User: An arginine on one helix of the BON domain protein from Gemmataceae sits beside a patch of leucines, at the site this antibody Fv is modelled against.

Target sequence: MSLPELVTQRVADRTSRRVQNLEVEIATGGDRVVLRGRASSYHVKQLAQQGAREALPHARLENAIVVE

Starting design: VH: EVQLVESGPALVKPTQTLTLTCSFSGFSLSTGPAIVSWIRQPPGKALEWLALILIFDGKDYITYSSSLKTRLTISKDTSKSQVVLTMTNMDPVDTATYYCARGQFPPGGVGIIIALWGRGTLVTVSS VL: QPVLTQPPSASGTPGQRVTISCSGSSSNIEKYYISWYQQVPGTAPKLLIYGNNNRPSGVPDRFSGSKSATSASLAISGLQSEDEADYYCAANVDVSHLIYVFGGGTKLTVL

Predicted starting complex, target first:
Amino acid sequence: MSLPELVTQRVADRTSRRVQNLEVEIATGGDRVVLRGRASSYHVKQLAQQGAREALPHARLENAIVVE
Amino acid sequence: EVQLVESGPALVKPTQTLTLTCSFSGFSLSTGPAIVSWIRQPPGKALEWLALILIFDGKDYITYSSSLKTRLTISKDTSKSQVVLTMTNMDPVDTATYYCARGQFPPGGVGIIIALWGRGTLVTVSS
Amino acid sequence: QPVLTQPPSASGTPGQRVTISCSGSSSNIEKYYISWYQQVPGTAPKLLIYGNNNRPSGVPDRFSGSKSATSASLAISGLQSEDEADYYCAANVDVSHLIYVFGGGTKLTVL
């Protein structure tokens, strides 16, 4: 079990696994969470952010998912 | 108002298994991760972190102190708003006040803080 | 496991400023966010400082925290007799796996 795995699972569920190469990074010290991957639309990117906020409500979240 | 109350035996014999229950109220398991941690303090000694459970989306994310992990088990009963810690093979050196506490992710970060503590329960291990 | 080291005791007189240090064993604590807990004798600990220097609501502003690459400090200004307590630094030393560590504690005596 790990915090990145928790966020990854929630994001995958929220996006119906539509983020390709989804990666979750927790920055040194735990002060920032970064979402990476590829999505087909801004709607999917927004769903990913929503999933991450459900898991970590107060985290400083950087959504680096690329819309292609 | 958030409250946590520890319950369990005050006296345990060496080699027995200790079971402690943390009963809590005032925070929800349904709207975000809930974090409960166990900490102990031998009389006159320092705080020692034991274990943590993060409950999210019906799943348990559990972590133990590395030195004690072979002796510890943590579980939950969401219907009763309880978290249970068991510790096997008790020894007189395990005599301590045992606390359950609410963990939180603080604003702007994901490292936990131990925001609110129960009153603690003294467990004496003696023959 | 990382170790957080504190002096075992500290003392001061009413009205003075006292500092309590917290350092890592053989490595710097630059990457850790330090919390401080107060434990008045016979009571449960309570959170004083989180994130190196943030005070929760209800904690008097005479309590403050700071951190450098190698150590963290809790400062108590305007020392009062009720500040006589044990003080613990702590950190989530492995944030990804939710591993937590307390320092050894410092007993503050108000003379």
């Amino acid at each position: 079990m790990s915090l990145p795995e928790l966020v990854t699972q929630r994001v995958a569920d929220r996006t119906s696994r539509r983020v390709q190469n989804l990666e979750v990074e927790i920055a040194t010290g735990g002060d920032r969470v970064v979402l990476r991957g590829r999505a087909s639309s801004y709607h999917v990117k927004q769903l990913a952010q929503q999933g991450a906020r459900e898991a970590l409500p107060h985290a400083r979240l950087e959504n680096a998912i690329v819309v292609e | 108002e958030v409250q946590l109350v520890e319950s369990g035996p005050a006296l345990v014999k060496p080699t027995q298994t200790l079971t402690l229950t943390c009963s809590f109220s005032g925070f929800s398991l349904s709207t975000g991760p809930a974090i409960v941690s166990w900490i102990r303090q031998p009389p006159g000694k320092a705080l020692e972190w034991l274990a943590l459970i993060l409950i999210f989306d019906g799943k348990d994310y559990i972590t133990y102190s590395s030195s004690l992990k072979t002796r510890l088990t943590i579980s939950k009963d969401t219907s009763k708003s309880q978290v249970v810690l068991t510790m096997t093979n008790m020894d007189p050196v395990d005599t301590a006040t045992y606390y359950c506490a609410r963990g939180q992710f603080p604003p702007g970060g994901v490292g936990i803080i131990i925001a609110l503590w129960g009153r603690g329960t003294l467990v004496t291990v003696s023959s | 496991q990382p170790v957080l080291t504190q002096p075992p005791s500290a003392s001061g007189t009413p009205g003075q400023r006292v500092t309590i240090s917290c350092s890592g064993s053989s490595s710097n604590i630059e990457k850790y966010y330090i919390s401080w807990y107060q434990q008045v004798p016979g009571t449960a600990p309570k959170l004083l400082i989180y994130g190196n220097n943030n005070r929760p609501s209800g904690v008097p502003d005479r309590f403050s925290g700071s951190k450098s690459a190698t150590s963290a400090s809790l400062a108590i200004s305007g020392l009062q007799s009720e500040d006589e307590a044990d003080y613990y630094c702590a950190a989530n030393v492995d944030v990804s796996h939710l591993i937590y560590v307390f320092g050894g504690g410092t007993k503050l005596t108000v003379l």

How does the antibody meet that site?

Model: Heavy-chain D57 forms a salt bridge with that arginine, the target's R10. Other heavy-chain residues cover the target's L3, L6 and L56, while both chains reach its loop around G30. Numbering is sequential along each chain. Every structure here, and every gain, loss or tie, is computed rather than measured.

User: What is the predicted verdict on the first trial, heavy-chain P33→I: tighter, looser or the same?

Model: Much looser. P33, in CDR-H1, rests against the target's A55, whereas the isoleucine variant cannot be placed reliably. Proline's compact ring may fit the space or hold the loop in shape.

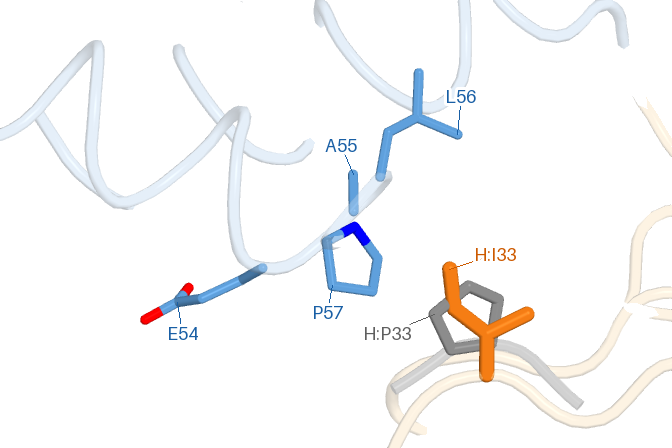
Heavy-chain P33→I near the target's A55 and P57, with the old side chain gray, the new one orange and target residues blue. Each close-up shows one of several predicted models, with close polar atoms joined by dashes; a bond that most other predictions lack is treated as absent in the text.

User: Is heavy-chain G111→P predicted to bind more strongly or more weakly than the starting design?

Model: Far more weakly. G111, in CDR-H3, only grazes the target's G30, and with proline no dependable pose emerges. Proline restricts the backbone and removes its amide hydrogen, which this loop may not tolerate.

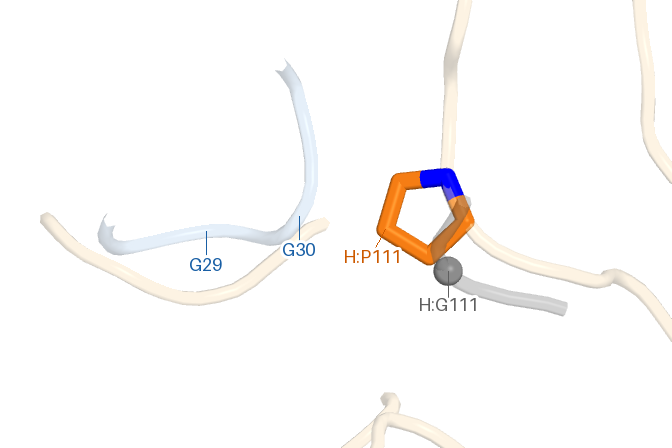
Heavy-chain G111→P, laid onto the earlier design's pose, near the target's G29 and G30.

User: Suppose we put in heavy-chain G111→S. Is a gain, a loss or no real change expected?

Model: A predicted gain, so this becomes the working design. Serine brushes the target's G29 as well as G30, while heavy-chain V110 loses contact with the target's A59. These contacts hardly explain the improvement. Serine may steady the loop without imposing proline's constraints.

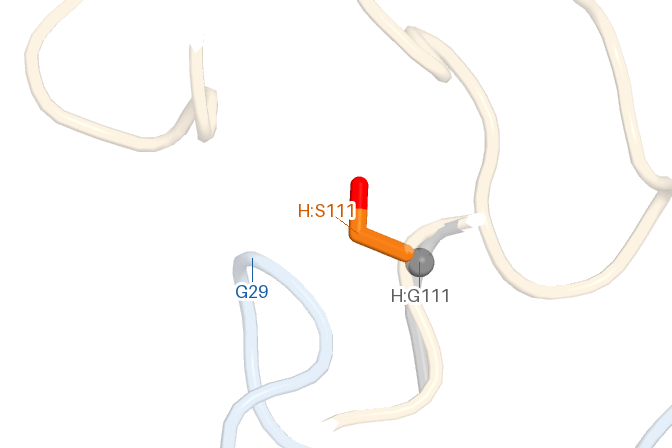
Heavy-chain G111→S beside the target's G29.

User: Does heavy-chain P106→R tighten or loosen predicted binding?

Model: It stays about the same. This CDR-H3 proline skims the target's H58, whereas arginine forms a salt bridge with its D31. Light-chain Y33 meanwhile loses contact with the target's G29. An exposed ion pair may barely repay the cost of displacing water. P106 stays.

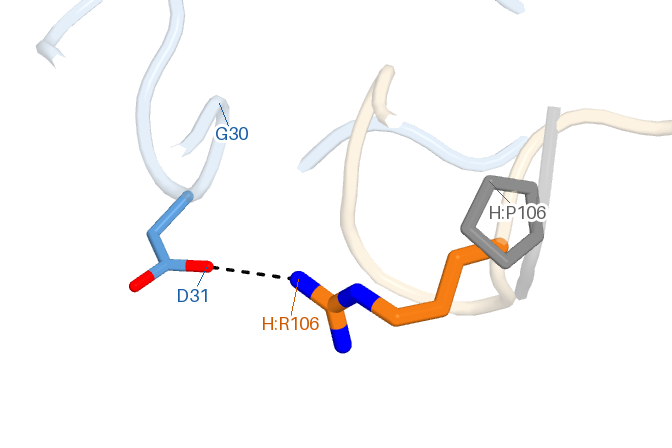
Heavy-chain P106→R near the target's G30 and D31.

User: Would heavy-chain Y61→I make a stronger or weaker binder than the working design?

Model: A much stronger one, by prediction. In the working design this CDR-H2 tyrosine contacts the target's M1, while isoleucine reaches M1, L3 and L6. Heavy-chain K59 also gains contact with the target's L6 and gives up its hydrogen bond to Q9. The branched hydrocarbon probably nests among these nonpolar side chains better than a flat ring does. The working design now carries heavy-chain G111→S/Y61→I.

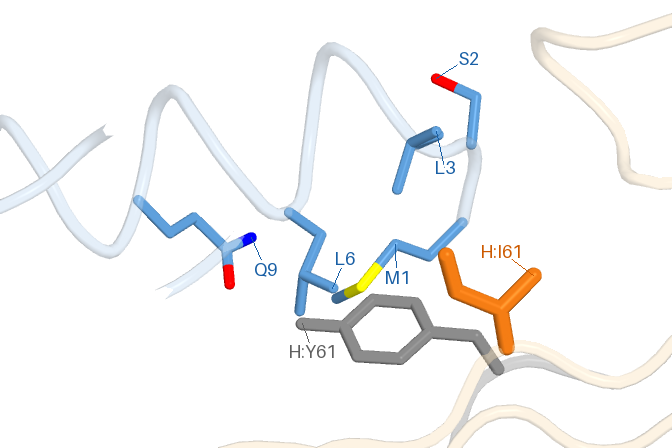
Heavy-chain Y61→I with the target's M1, L3, L6 and Q9.

User: Say we introduce light-chain Y33→H. Gain, loss or no real change?

Model: No real change is predicted. Y33, in CDR-L1, lies against the target's G29 and D31 and hydrogen-bonds to D31. Histidine keeps both the packing and the bond with D31 but leaves G29, suggesting that contact matters little. Tyrosine stays.

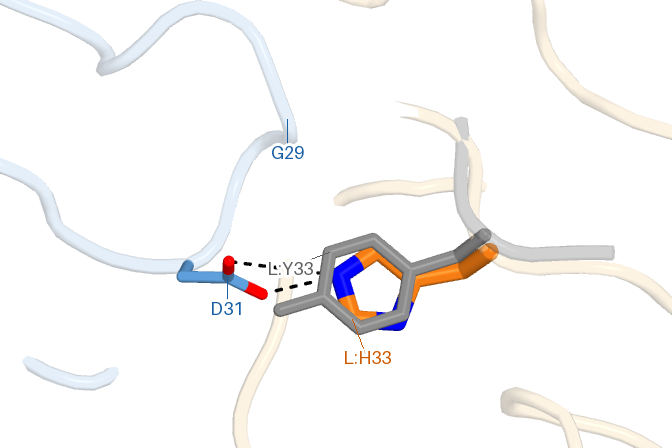
Light-chain Y33→H beside the target's G29 and D31.

User: What is the verdict on heavy-chain D57→H?

Model: Predicted binding is about the same. D57, in CDR-H2, pairs with the target's R10 but also sits near its negatively charged D13. Histidine still leans on R10, losing both the salt bridge and the repulsion, which may roughly cancel. Aspartate stays.

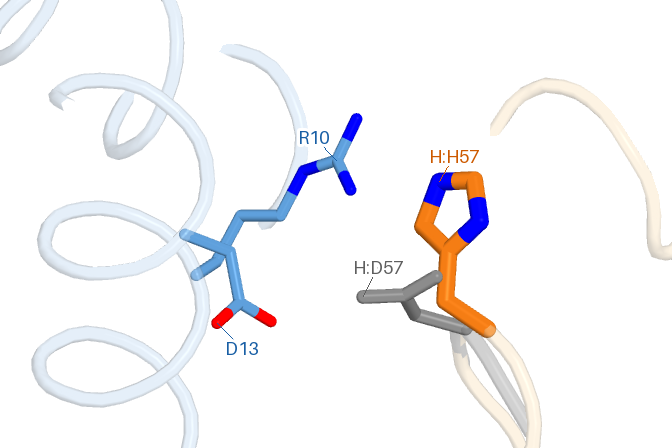
Heavy-chain D57→H near the target's R10 and D13.

User: Is the heavy-chain F105→W variant stronger or weaker?

Model: Neither; it is expected to bind equivalently. F105, in CDR-H3, covers the target's L3 and L56, and tryptophan extends to P57. Heavy-chain G109 gains a backbone hydrogen bond with the target's H58, and heavy-chain D57 is no longer close to the target's D13. Phenylalanine apparently already supplies the useful nonpolar contact, and it stays.

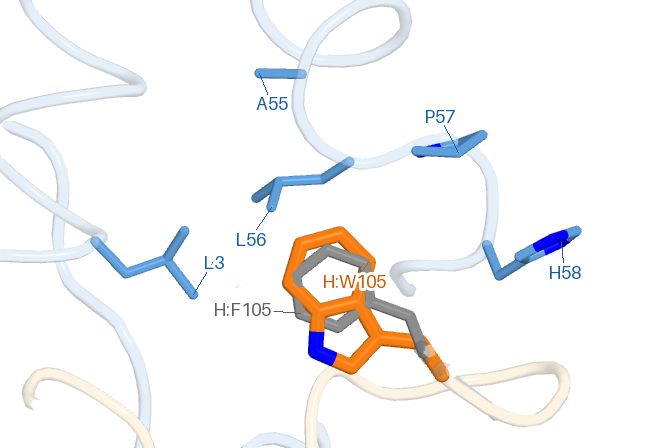
Heavy-chain F105→W with the target's L3, L56, P57 and H58.

User: If we make the substitution heavy-chain D57→S, is anything gained or lost?

Model: Predicted binding hardly changes. A hydrogen bond to the target's R10 replaces the salt bridge, the repulsion from its D13 disappears, and heavy-chain K59 loses contact with its Q9. With histidine also tolerated, negative charge seems optional here. The working design keeps D57.

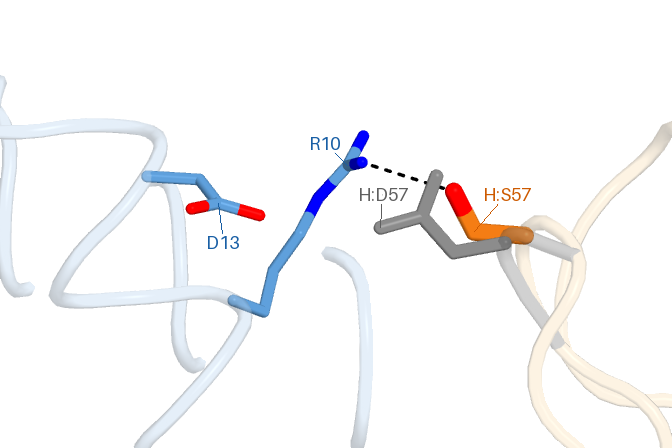
Heavy-chain D57→S near the target's R10 and D13.

User: Tighter, looser or the same for heavy-chain F56→R?

Model: Much looser, as modelled. F56, in CDR-H2, nestles among the target's L6, R10, E54 and A55. Arginine keeps L6 and hydrogen-bonds to the E54 backbone, but brings positive charge close to R10. Lost aromatic packing and repulsion probably outweigh that bond, along with the new contacts from heavy-chain V110 and light-chain V95 to the target's I26. Phenylalanine stays.

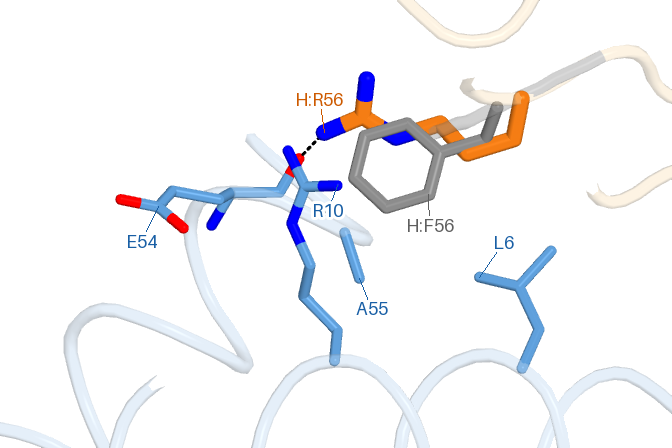
Heavy-chain F56→R among the target's L6, R10, E54 and A55.

User: Does light-chain Y33→R give a stronger binder or a weaker one?

Model: An equivalent one is predicted. Arginine keeps contact with the target's G29 and turns the D31 hydrogen bond into a salt bridge, while heavy-chain V110 picks up the target's I26. As in the heavy-chain P106→R trial, pairing with D31 brings no evident benefit, so Y33 remains.

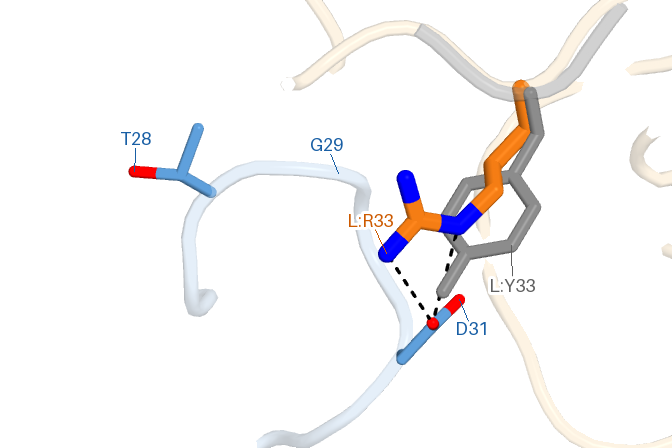
Light-chain Y33→R near the target's T28, G29 and D31.

User: Suppose we use light-chain Y33→K. Gain or loss?

Model: No real change is expected. Lysine forms a salt bridge with the target's D31 but gives up the ring's packing against G29 and D31. Water may compete well for this aspartate, leaving little advantage to any partner. The substitution is not carried forward.

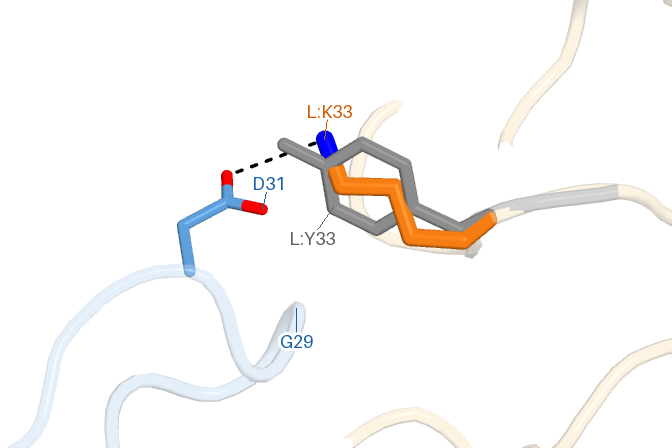
Light-chain Y33→K beside the target's G29 and D31.

User: What verdict does heavy-chain V110→W get?

Model: Looser, by prediction. V110, in CDR-H3, fits against the target's L3, G30 and L56, with a backbone hydrogen bond to G30. Tryptophan keeps L3 and G30, adds another bond to the G30 backbone and reaches I26, D31, V33 and A59, but loses L56. Despite the wider contact, the bulky ring may sit less comfortably in this space. Valine stays.

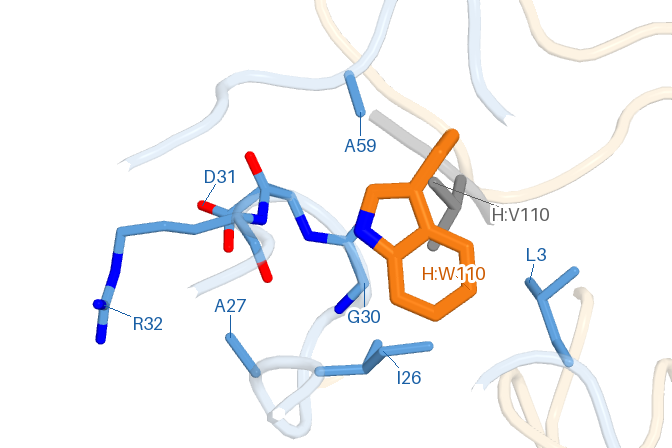
Heavy-chain V110→W with the target's L3, I26, G30, D31 and A59.

User: Is heavy-chain G109→R stronger or weaker than the working design?

Model: Neither, in the predictions. This CDR-H3 glycine lightly touches the target's G30, H58 and A59, and arginine just as lightly touches G30, D31 and H58. Heavy-chain V110 gains contact with the target's I26. The long side chain seems to find no firm partner, and glycine is kept.

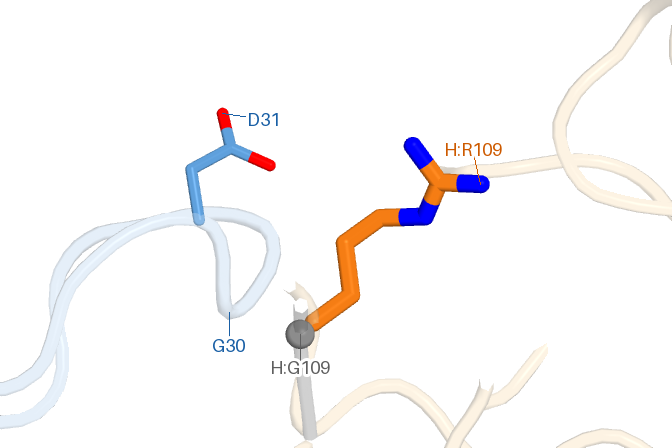
Heavy-chain G109→R near the target's G30 and D31.

User: Say we build in heavy-chain G108→R. Gain, loss or no real change?

Model: No real change in computed binding. The backbone hydrogen bond from this CDR-H3 position to the target's H58 survives. Arginine adds contact with the target's R60, though their like charges may offset it, and light-chain V95 picks up the target's G29. G108 stays.

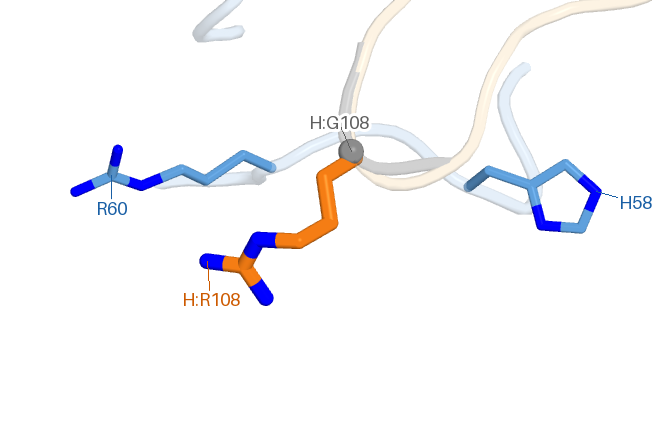
Heavy-chain G108→R with the target's H58 and R60.

User: Is light-chain Y33→E tighter, looser or the same?

Model: About the same, as predicted. Glutamate loses the hydrogen bond to the target's D31 and only skirts G29 and D31. Since aromatic, positive and negative side chains all fare alike, this position probably contributes little. Tyrosine stays.

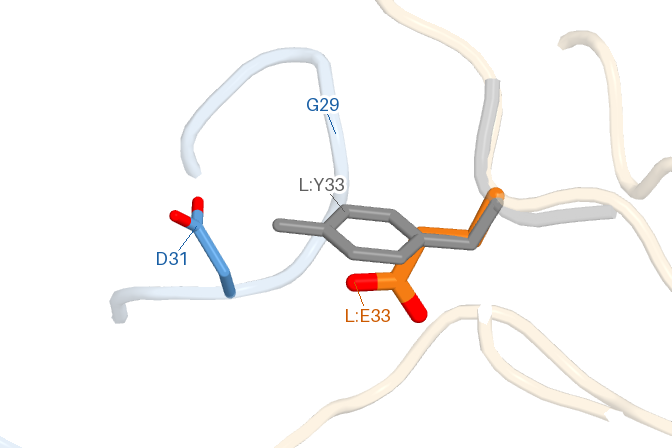
Light-chain Y33→E near the target's G29 and D31.

User: Which design comes out best overall?

Model: The one carrying heavy-chain G111→S/Y61→I. It is predicted to bind far better than the starting design, and its interface is modelled with confidence.

Final design: VH: EVQLVESGPALVKPTQTLTLTCSFSGFSLSTGPAIVSWIRQPPGKALEWLALILIFDGKDIITYSSSLKTRLTISKDTSKSQVVLTMTNMDPVDTATYYCARGQFPPGGVSIIIALWGRGTLVTVSS VL: QPVLTQPPSASGTPGQRVTISCSGSSSNIEKYYISWYQQVPGTAPKLLIYGNNNRPSGVPDRFSGSKSATSASLAISGLQSEDEADYYCAANVDVSHLIYVFGGGTKLTVL

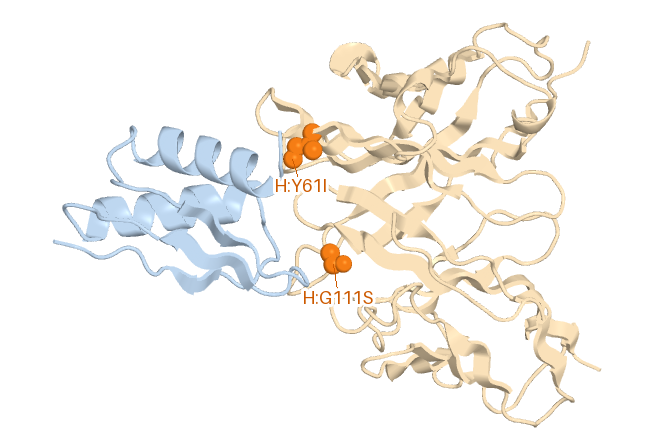
The whole final complex, with the target pale blue, the binder pale orange and the side chains that differ from the start as orange spheres.

User: What does this target want from a binder?

Model: The predictions favor well-fitted nonpolar side chains. On the heavy chain, that means isoleucine at 61 against the target's M1, L3 and L6, phenylalanine at 56 between the target's helices, either phenylalanine or tryptophan at 105, and compact valine at 110. They also favor proline at heavy-chain 33 and serine at heavy-chain 111. Backbone hydrogen bonds from heavy-chain G108 and V110 and light-chain S96 reach the target's H58, G30 and L3 respectively, though no trial isolates their worth.

Charge pairing appears to offer little: new salt bridges to the target's D31 bring no predicted gain, and the one to R10 is replaceable. On the heavy chain, the predictions argue against isoleucine at 33, proline at 111, tryptophan's bulk at 110, and trading the ring at 56 for a positive charge beside the target's R10.